Fitting a minibinder to a PpiC domain-containing protein

A protein surface that mixes oily side chains with charged ones poses an awkward problem. A binder has to cover the nonpolar parts closely enough to displace water, while leaving each nearby charge either solvated or paired. The largely helical site considered here, on a PpiC domain-containing protein from Nitrospinota, presented that mixture to a 64-residue, three-helix minibinder.

Target sequence: MAGATHQIQIRHILVEKKEVADLLIETITSIPTETGRVQMLMKLAAKYSICPESKEDGGNLGWLEVGWNKNDPRQPRGGFKSLDNTELNDFILDGVEKMTLMKGKVFGPFESYEGFHVGIICQEVKLDRIL

Starting binder: NKLSKKEKKRAEKFLNYLLELLKSKKLSKVQYKIVQDILEVIKEDEEIFKIFREEYKEFLKEIQ

Predicted complex (target, then binder):
């Protein structure tokens, strides 16, 4: 994937208890449209997320780059976008690689050092059109 | 504005599911509040409300 751009935008709700995360996943997943799932997740993040930096922006964790290879000497060292929570970052990238995570699909609960994450890939940019 | 037939069926199932959850009495207090907040968001958020249209409007009033 050298030379291709593939970026995804992540939103999440972070909670302390698995049973809360389980309910959020079950209810948000049941909404029939991608737009509805993203909007509901954003509203519930504002009410229930314990993530102080994303709570006020609808759970927005920003963008990360898929397929970046830090061992490639030709890649810019400071140009790679990733999430600060490396456990969550690695979980998401693995899920995208394995096609278990995709745009508009609620994912989780994922337990990291911060708690339980309920998330969604809400935007995706690919410059390489693979048919 | 326009849901497919499949999306309308899923929307109906979703609303019935939420009603069944509220009636089941198996939710904790915090879970119950979350379900009520979900219903409130569906009712009041213009973008989300459009998903459920007029045909579900009476259902949402009933569980207020």
């Amino acid at each position: 994937m050298a030379g291709a751009t593939h970026q995804i935008q992540i939103r999440h709700i972070l909670v302390e208890k698995k049973e809360v995360a389980d309910l959020l996943i079950e209810t948000i997943t049941s909404i029939p449209t991608e737009t509805g799932r993203v909007q509901m997740l954003m509203k519930l993040a504002a009410k229930y997320s314990i993530c102080p930096e994303s709570k006020e922006d609808g759970g927005n964790l920003g963008w990360l780059e898929v397929g970046w290879n830090k061992n490639d000497p030709r890649q810019p060292r400071g140009g790679f976008k990733s999430l600060d929570n490396t456990e969550l970052n690695d979980f998401i990238l693995d899920g995208v690689e394995k096609m278990t995570l995709m745009k508009g699909k609620v994912f989780g609960p994922f337990e990291s050092y911060e708690g339980f994450h309920v998330g969604i890939i809400c935007q995706e940019v690919k410059l390489d059109r693979i048919l | 504005n326009k849901l497919s037939k499949k999306e309308k069926k899923r929307a109906e199932k979703f609303l019935n599911y939420l009603l069944e959850l509220l009636k089941s009495k198996k939710l904790s207090k915090v879970q119950y509040k979350i379900v009520q907040d979900i219903l409130e968001v569906i009712k009041e958020d213009e973008e989300i409300f459009k998903i459920f249209r007029e045909e579900y409007k009476e259902f949402l009033k009933e569980i207020q």

All the structures and binding effects described here came from computational prediction, and none was measured.

In the starting model, the binder's second helix lay across the target's V20, L23, M40, L44 and Y48, while its first and third helices reached the target loop around P32. Each variant was made from the best design so far, called the template, and compared with it. Substitutions always refer to binder residues.

The first variant combined A11R, Q31A and D37K. A11 had grazed target P32, Q31 had touched target L23 and hydrogen-bonded to the backbone of E19, and D37 had rested against target K47 and Y48, hydrogen-bonding to the tyrosine. The variant ranked far lower and had no reliable pose. Placing a lysine beside target K47 may have caused repulsion, although the three effects could not be separated.

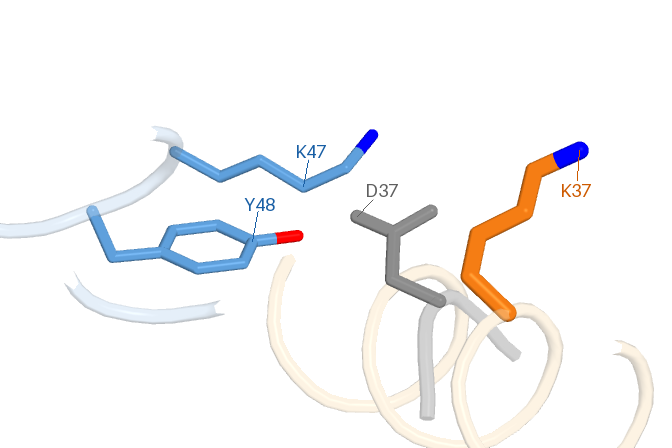
D37K near target K47 and Y48, overlaid on the template's pose, with the old side chain gray, the new one orange and target residues blue. Each close-up shows one of several predicted models, with close polar atoms joined by dashes; the text goes by what most predictions agree on, which may be fewer bonds.

Next came L21Y, Q31L and I34Q. L21 had brushed target L23 and T27, Q31 had bonded to the target's E19 backbone, and I34 had nestled among target V20, L23 and Y48. Predicted binding weakened greatly, and the binder could not be placed with confidence. A polar amide in that oily cluster was one plausible cost.

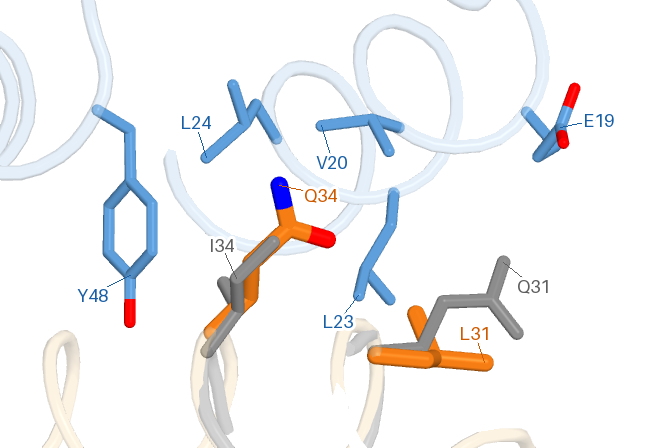
I34Q and Q31L overlaid on the template's pose, with target E19, V20, L23, L24 and Y48.

Y17K, K26D and I51L changed a tyrosine hydrogen-bonded to target E26, a loop lysine with no consistent partner, and an isoleucine against target P32. This combination underperformed in silico. Lysine could in principle have paired with E26, but there was no dependable pose to show whether it did.

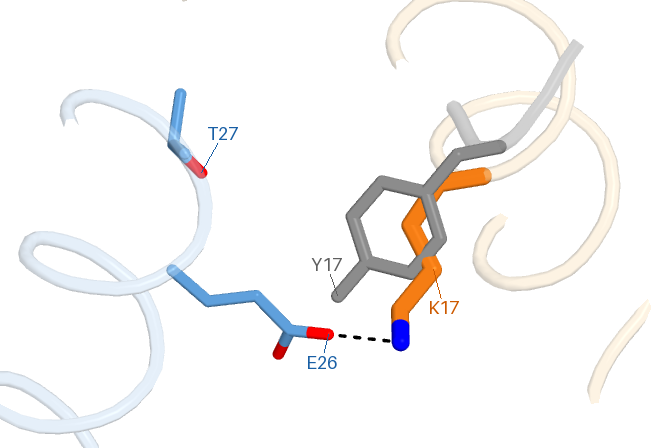
Y17K beside target E26 and T27.

I42W alone replaced a second-helix isoleucine that leaned on target M40. The variant ranked lower, and its placement was uncertain. The broad tryptophan ring may have needed more room than the position offered.

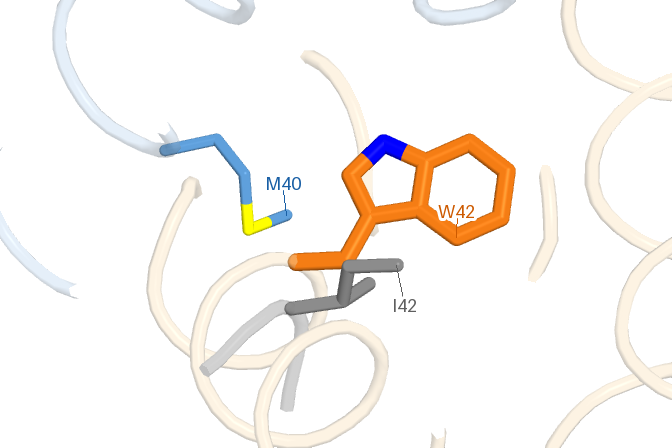
I42W beside target M40.

Q31V exchanged the glutamine that met target L23 and the E19 backbone for a short, branched side chain. The modelled interaction got weaker, with no convincing pose. Valine's side chain cannot hydrogen-bond and is less suited to a helix, and either could have mattered.

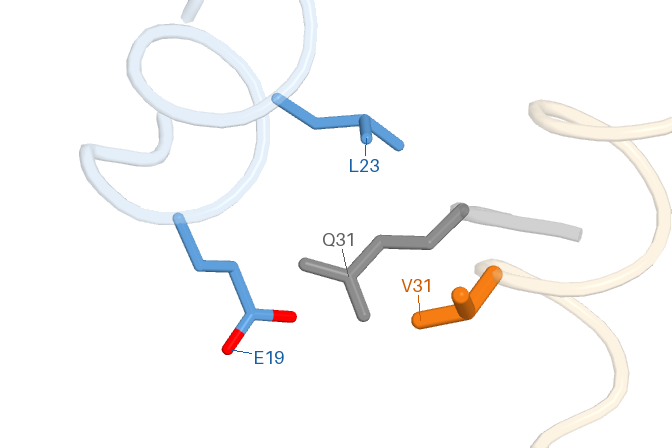
Q31V with target E19 and L23.

Q31R put a long, positive side chain in the same spot by target E19 and L23. It was expected to reduce affinity sharply, and no clear binding arrangement emerged. Glutamine's bond had been to the backbone of E19, so a charge complementary to that residue's side chain was perhaps no replacement.

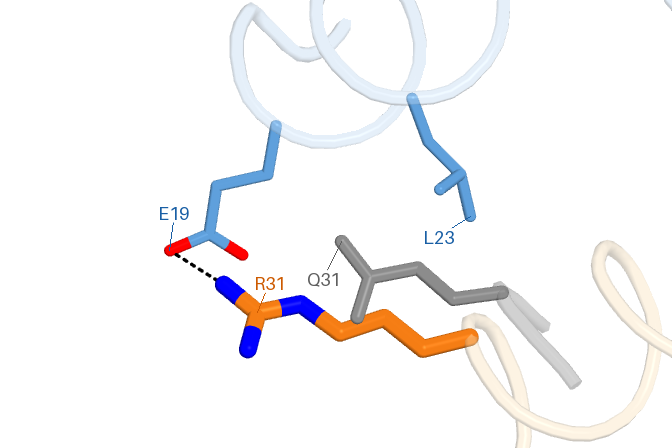
Q31R with target E19 and L23.

E7T, F14Q and I34V came together. E7 had skimmed target P32 and T33, F14 had covered target T27, S30 and I31, and I34 had met target V20, L23 and Y48. The variant ranked far below the template and lacked a trustworthy pose. Removing nonpolar surface from two helices at once probably contributed.

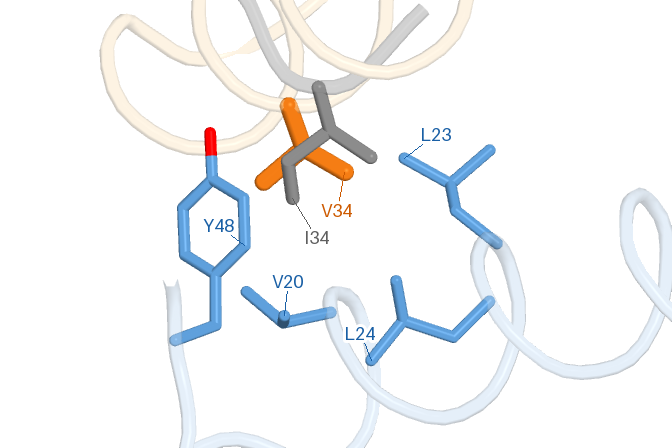
I34V among target V20, L23, L24 and Y48.

Another variant carried N16D, V30E and I51M. N16 had no regular target partner, V30 had just reached target V20, and I51 had rested on target P32. The modelled interaction got stronger, and this became the template. Binder E30 formed a salt bridge with target K17 and lay against V20, binder M51 met target T33, and binder D16 made no lasting contact. Binder F49 also gained contacts with target I31 and G36, while the salt bridge from binder D45 to target K43 was lost. The new charge pair was an appealing explanation, but no substitution was tested separately.

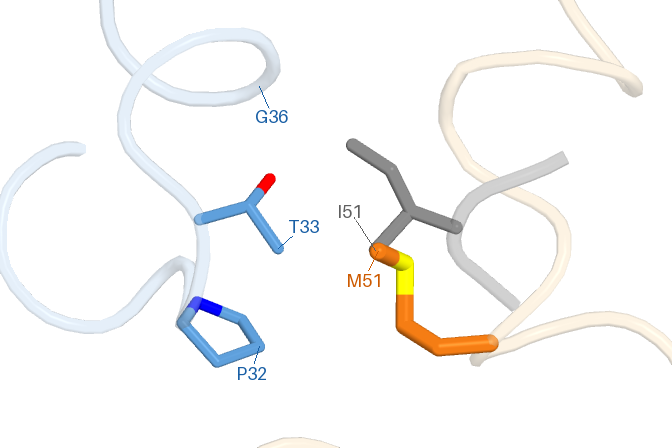
I51M near target P32, T33 and G36.

On this template, Q31M replaced a glutamine that still touched target L23 and bonded to the E19 backbone. The substitution was predicted to weaken binding. Methionine spread over target E19, V20 and L23, but the hydrogen bond disappeared, as did one from binder R10 to the backbone of target P32. The added packing apparently did not repay those losses.

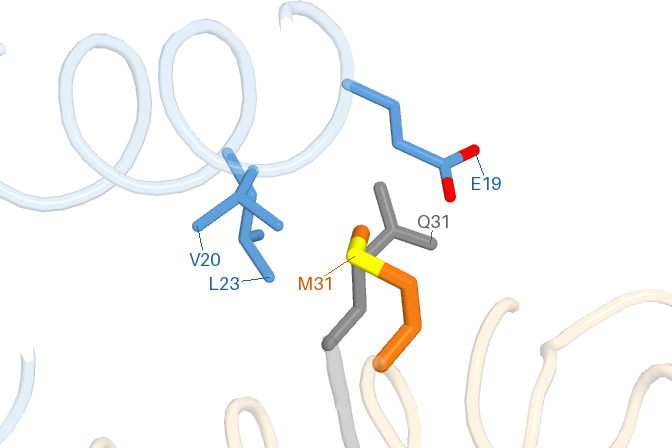
Q31M with target E19, V20 and L23.

Y17V and I34Y altered the tyrosine bonded to target E26 and the isoleucine against target L23 and Y48. The pair ranked lower. Binder Y34 reached target L24 and hydrogen-bonded to T27 and the L23 backbone, but binder V17 lost touch with the target, and binder Q31 lost its backbone bond. The new bonds seemed insufficient to offset what was given up.

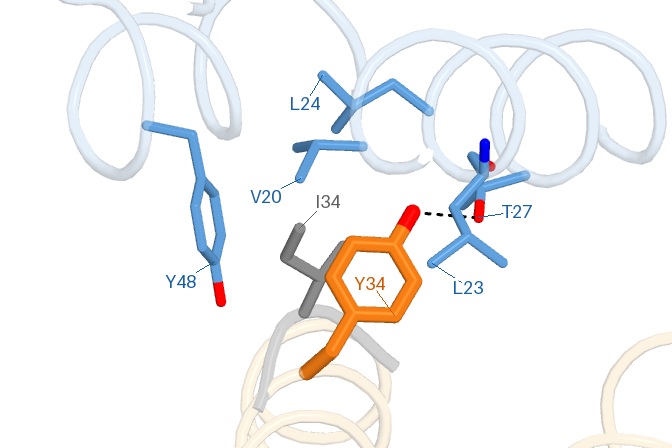
I34Y among target V20, L23, L24, T27 and Y48.

L60I changed a third-helix leucine that had no persistent contact with the target. The variant underperformed badly in silico and gave no reliable pose. Interface contacts did not explain this, though altered branching might have disturbed the binder's own fold.

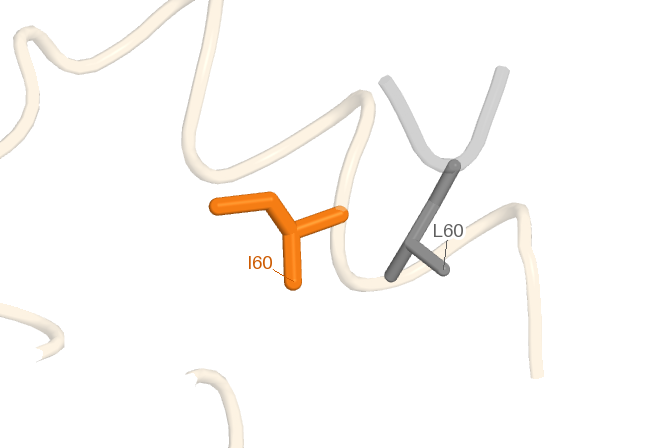
L60I overlaid on the template's pose, with no target residue close enough to draw.

A11I and V41I enlarged an alanine at the edge of target P32 and a valine against target M40 and K43. Together they were predicted to strengthen binding greatly, and both entered the template. Binder I11 now pressed on target P32, and binder I41 extended its reach to target K47. Contacts along the binder's first helix rearranged, with R10 moving from target P32 to S30, and binder L3 settled onto P32. Fuller nonpolar packing was the likely benefit, with each substitution's share unknown.

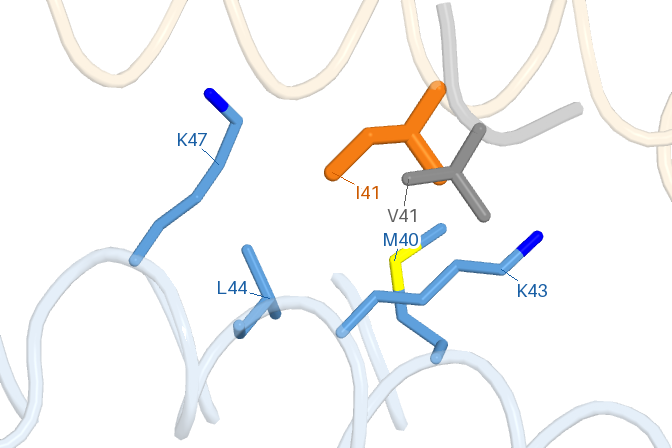
V41I with target M40, K43, L44 and K47.

F14M and I48V replaced the ring lying over target E26, T27 and S30 and the isoleucine touching target M40. The modelled interaction became much weaker. Binder M14 met target S30 and I31 instead, and binder V48 had no stable partner. Reduced coverage of both target helices may have been responsible.

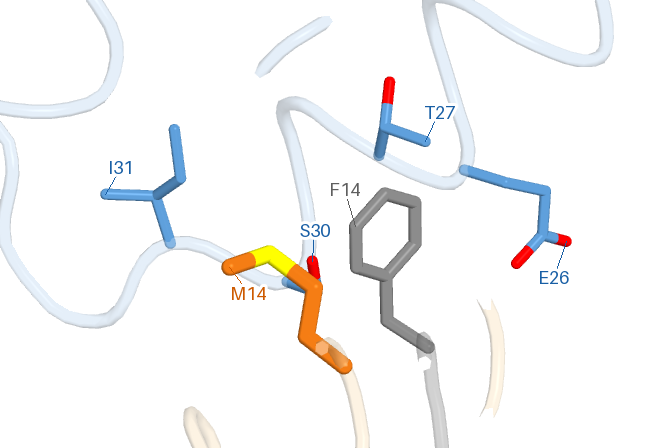
F14M with target E26, T27, S30 and I31.

I11V, Y17L and I34M changed the residues that met, respectively, target P32, target E26, and the target's V20, L23 and Y48 cluster. This variant ranked far lower. Binder L17 still touched E26, and binder M34 added target L24, but binder V11 only grazed P32 and binder V35 lost target L23. A looser fit over the proline was one possible cause.

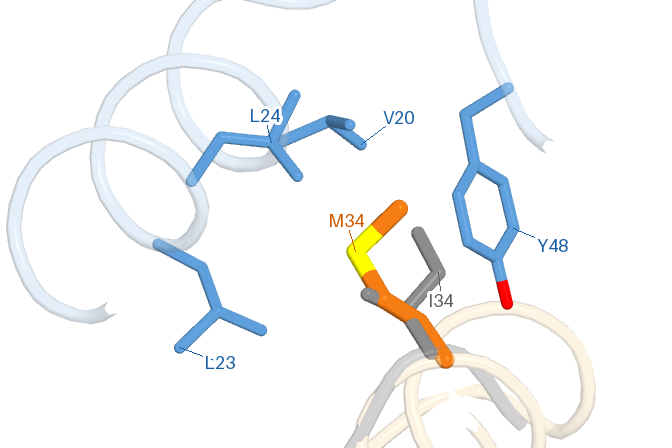
I34M among target V20, L23, L24 and Y48.

E7K reversed the charge of a first-helix residue resting on target P32. It was expected to reduce affinity substantially. The lysine still touched P32, so the contacts offered no explanation. Electrostatics may have played a part, since this stretch of the binder was already rich in positive charge.

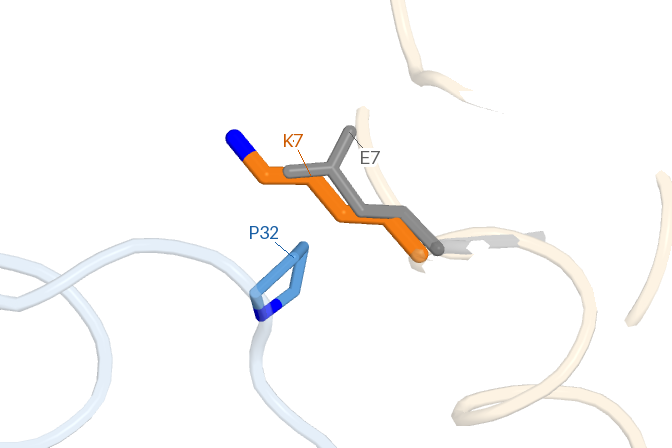
E7K beside target P32.

L18K and I34F replaced a leucine lightly touching target L23 and the isoleucine among target V20, L23 and Y48. Computed binding was far weaker, with no well-defined pose. A partly buried charge or an oversized ring could each have spoiled the fit.

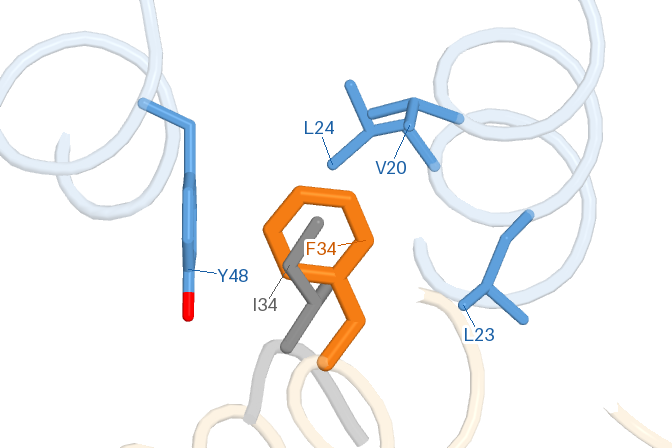
I34F among target V20, L23, L24 and Y48.

I11L, Y17F and I34L revisited the partners of target P32, E26 and the cluster around L23. The set underperformed by a wide margin in silico. Binder F17 kept its E26 contact, but binder L11 lost P32, and binder L34 traded target V20 for L24 while adding a backbone hydrogen bond to Y48. Binder V35 and I38 both came away from target L23. Leucine and isoleucine are isomers, so these shifts suggested that shape mattered as well as greasiness.

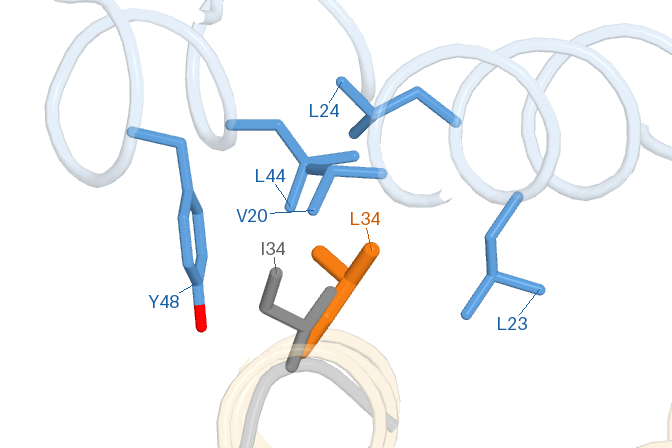
I34L among target V20, L23, L24, L44 and Y48.

Q31M was then applied to the current template, in which Q31 made only glancing contact with target E19 and L23. It outperformed the template in silico and was carried forward. Methionine again covered target E19, V20 and L23, while binder I41 lost contact with target K43. This time glutamine had no backbone hydrogen bond to surrender, which probably explained why the same substitution gave the opposite result.

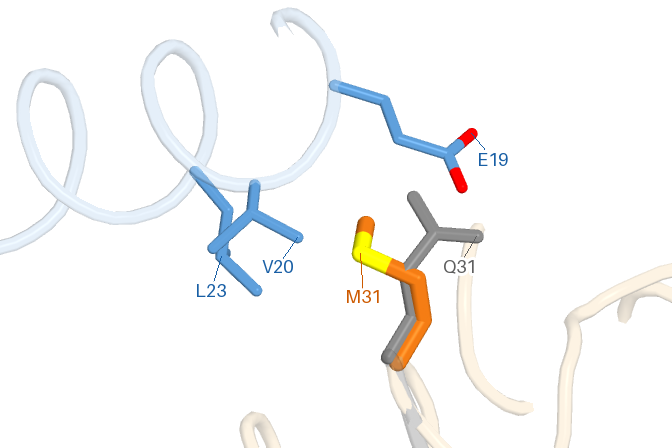
Q31M with target E19, V20 and L23.

F14L, I38E and D45E changed the ring over target E26, T27 and S30, the isoleucine against target L23 and T27, and the aspartate then paired with target K43. The variant ranked far lower, and the binder shifted on the target. Binder L14 lost E26, and binder E45 lost the salt bridge. Binder E38 hydrogen-bonded to target T27 but sat against M40 and L44, where stripping water from a carboxylate was probably costly.

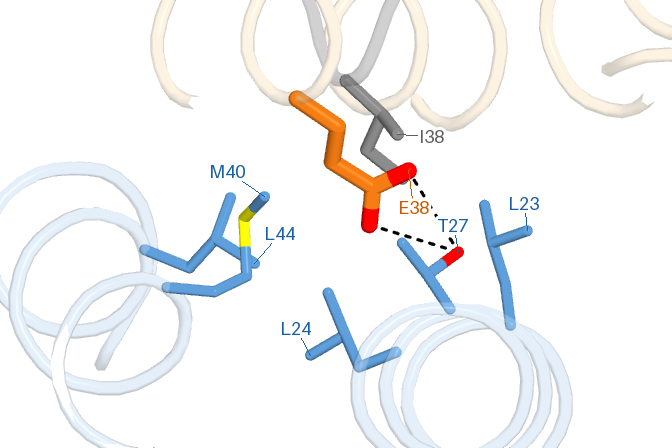
I38E with target L23, L24, T27, M40 and L44.

The best design overall carried A11I, N16D, V30E, Q31M, V41I and I51M. It ranked far above the starting binder, and its interface was predicted with confidence.

Final binder: NKLSKKEKKRIEKFLDYLLELLKSKKLSKEMYKIVQDILEIIKEDEEIFKMFREEYKEFLKEIQ

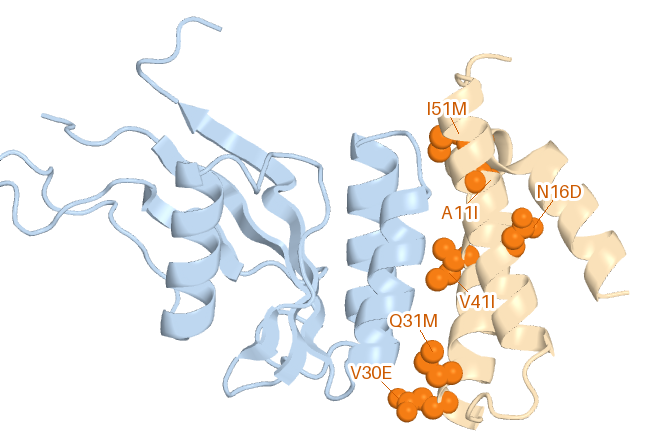
The whole final complex, with the target pale blue, the binder pale orange and side chains that differ from the start as orange spheres.

For this target, the predictions favored a nonpolar stripe along the binder's second helix, with M31, I34, V35, I38 and I41 covering target V20, L23, T27, M40 and Y48. Every variant that replaced I34 ranked lower, though each also carried other substitutions, and methionine at position 31 was favored only once glutamine's hydrogen bond was already absent. A second patch placed binder L3, E7, I11 and M51 around target P32, with the binder's aromatic F14 and Y17 on the neighboring target helix.

Around these patches, the preferred models used acidic binder residues: E30 for target K17, D37 for target K47 and Y48, and D45 for target K43. The predictions argued against lysine at binder position 7, arginine or valine at 31, tryptophan at 42 and, even away from the interface, isoleucine at 60. More tentatively, since the evidence came from combined substitutions, they disfavored smaller side chains at 11, 14 and 48 and polar ones at 34 and 38.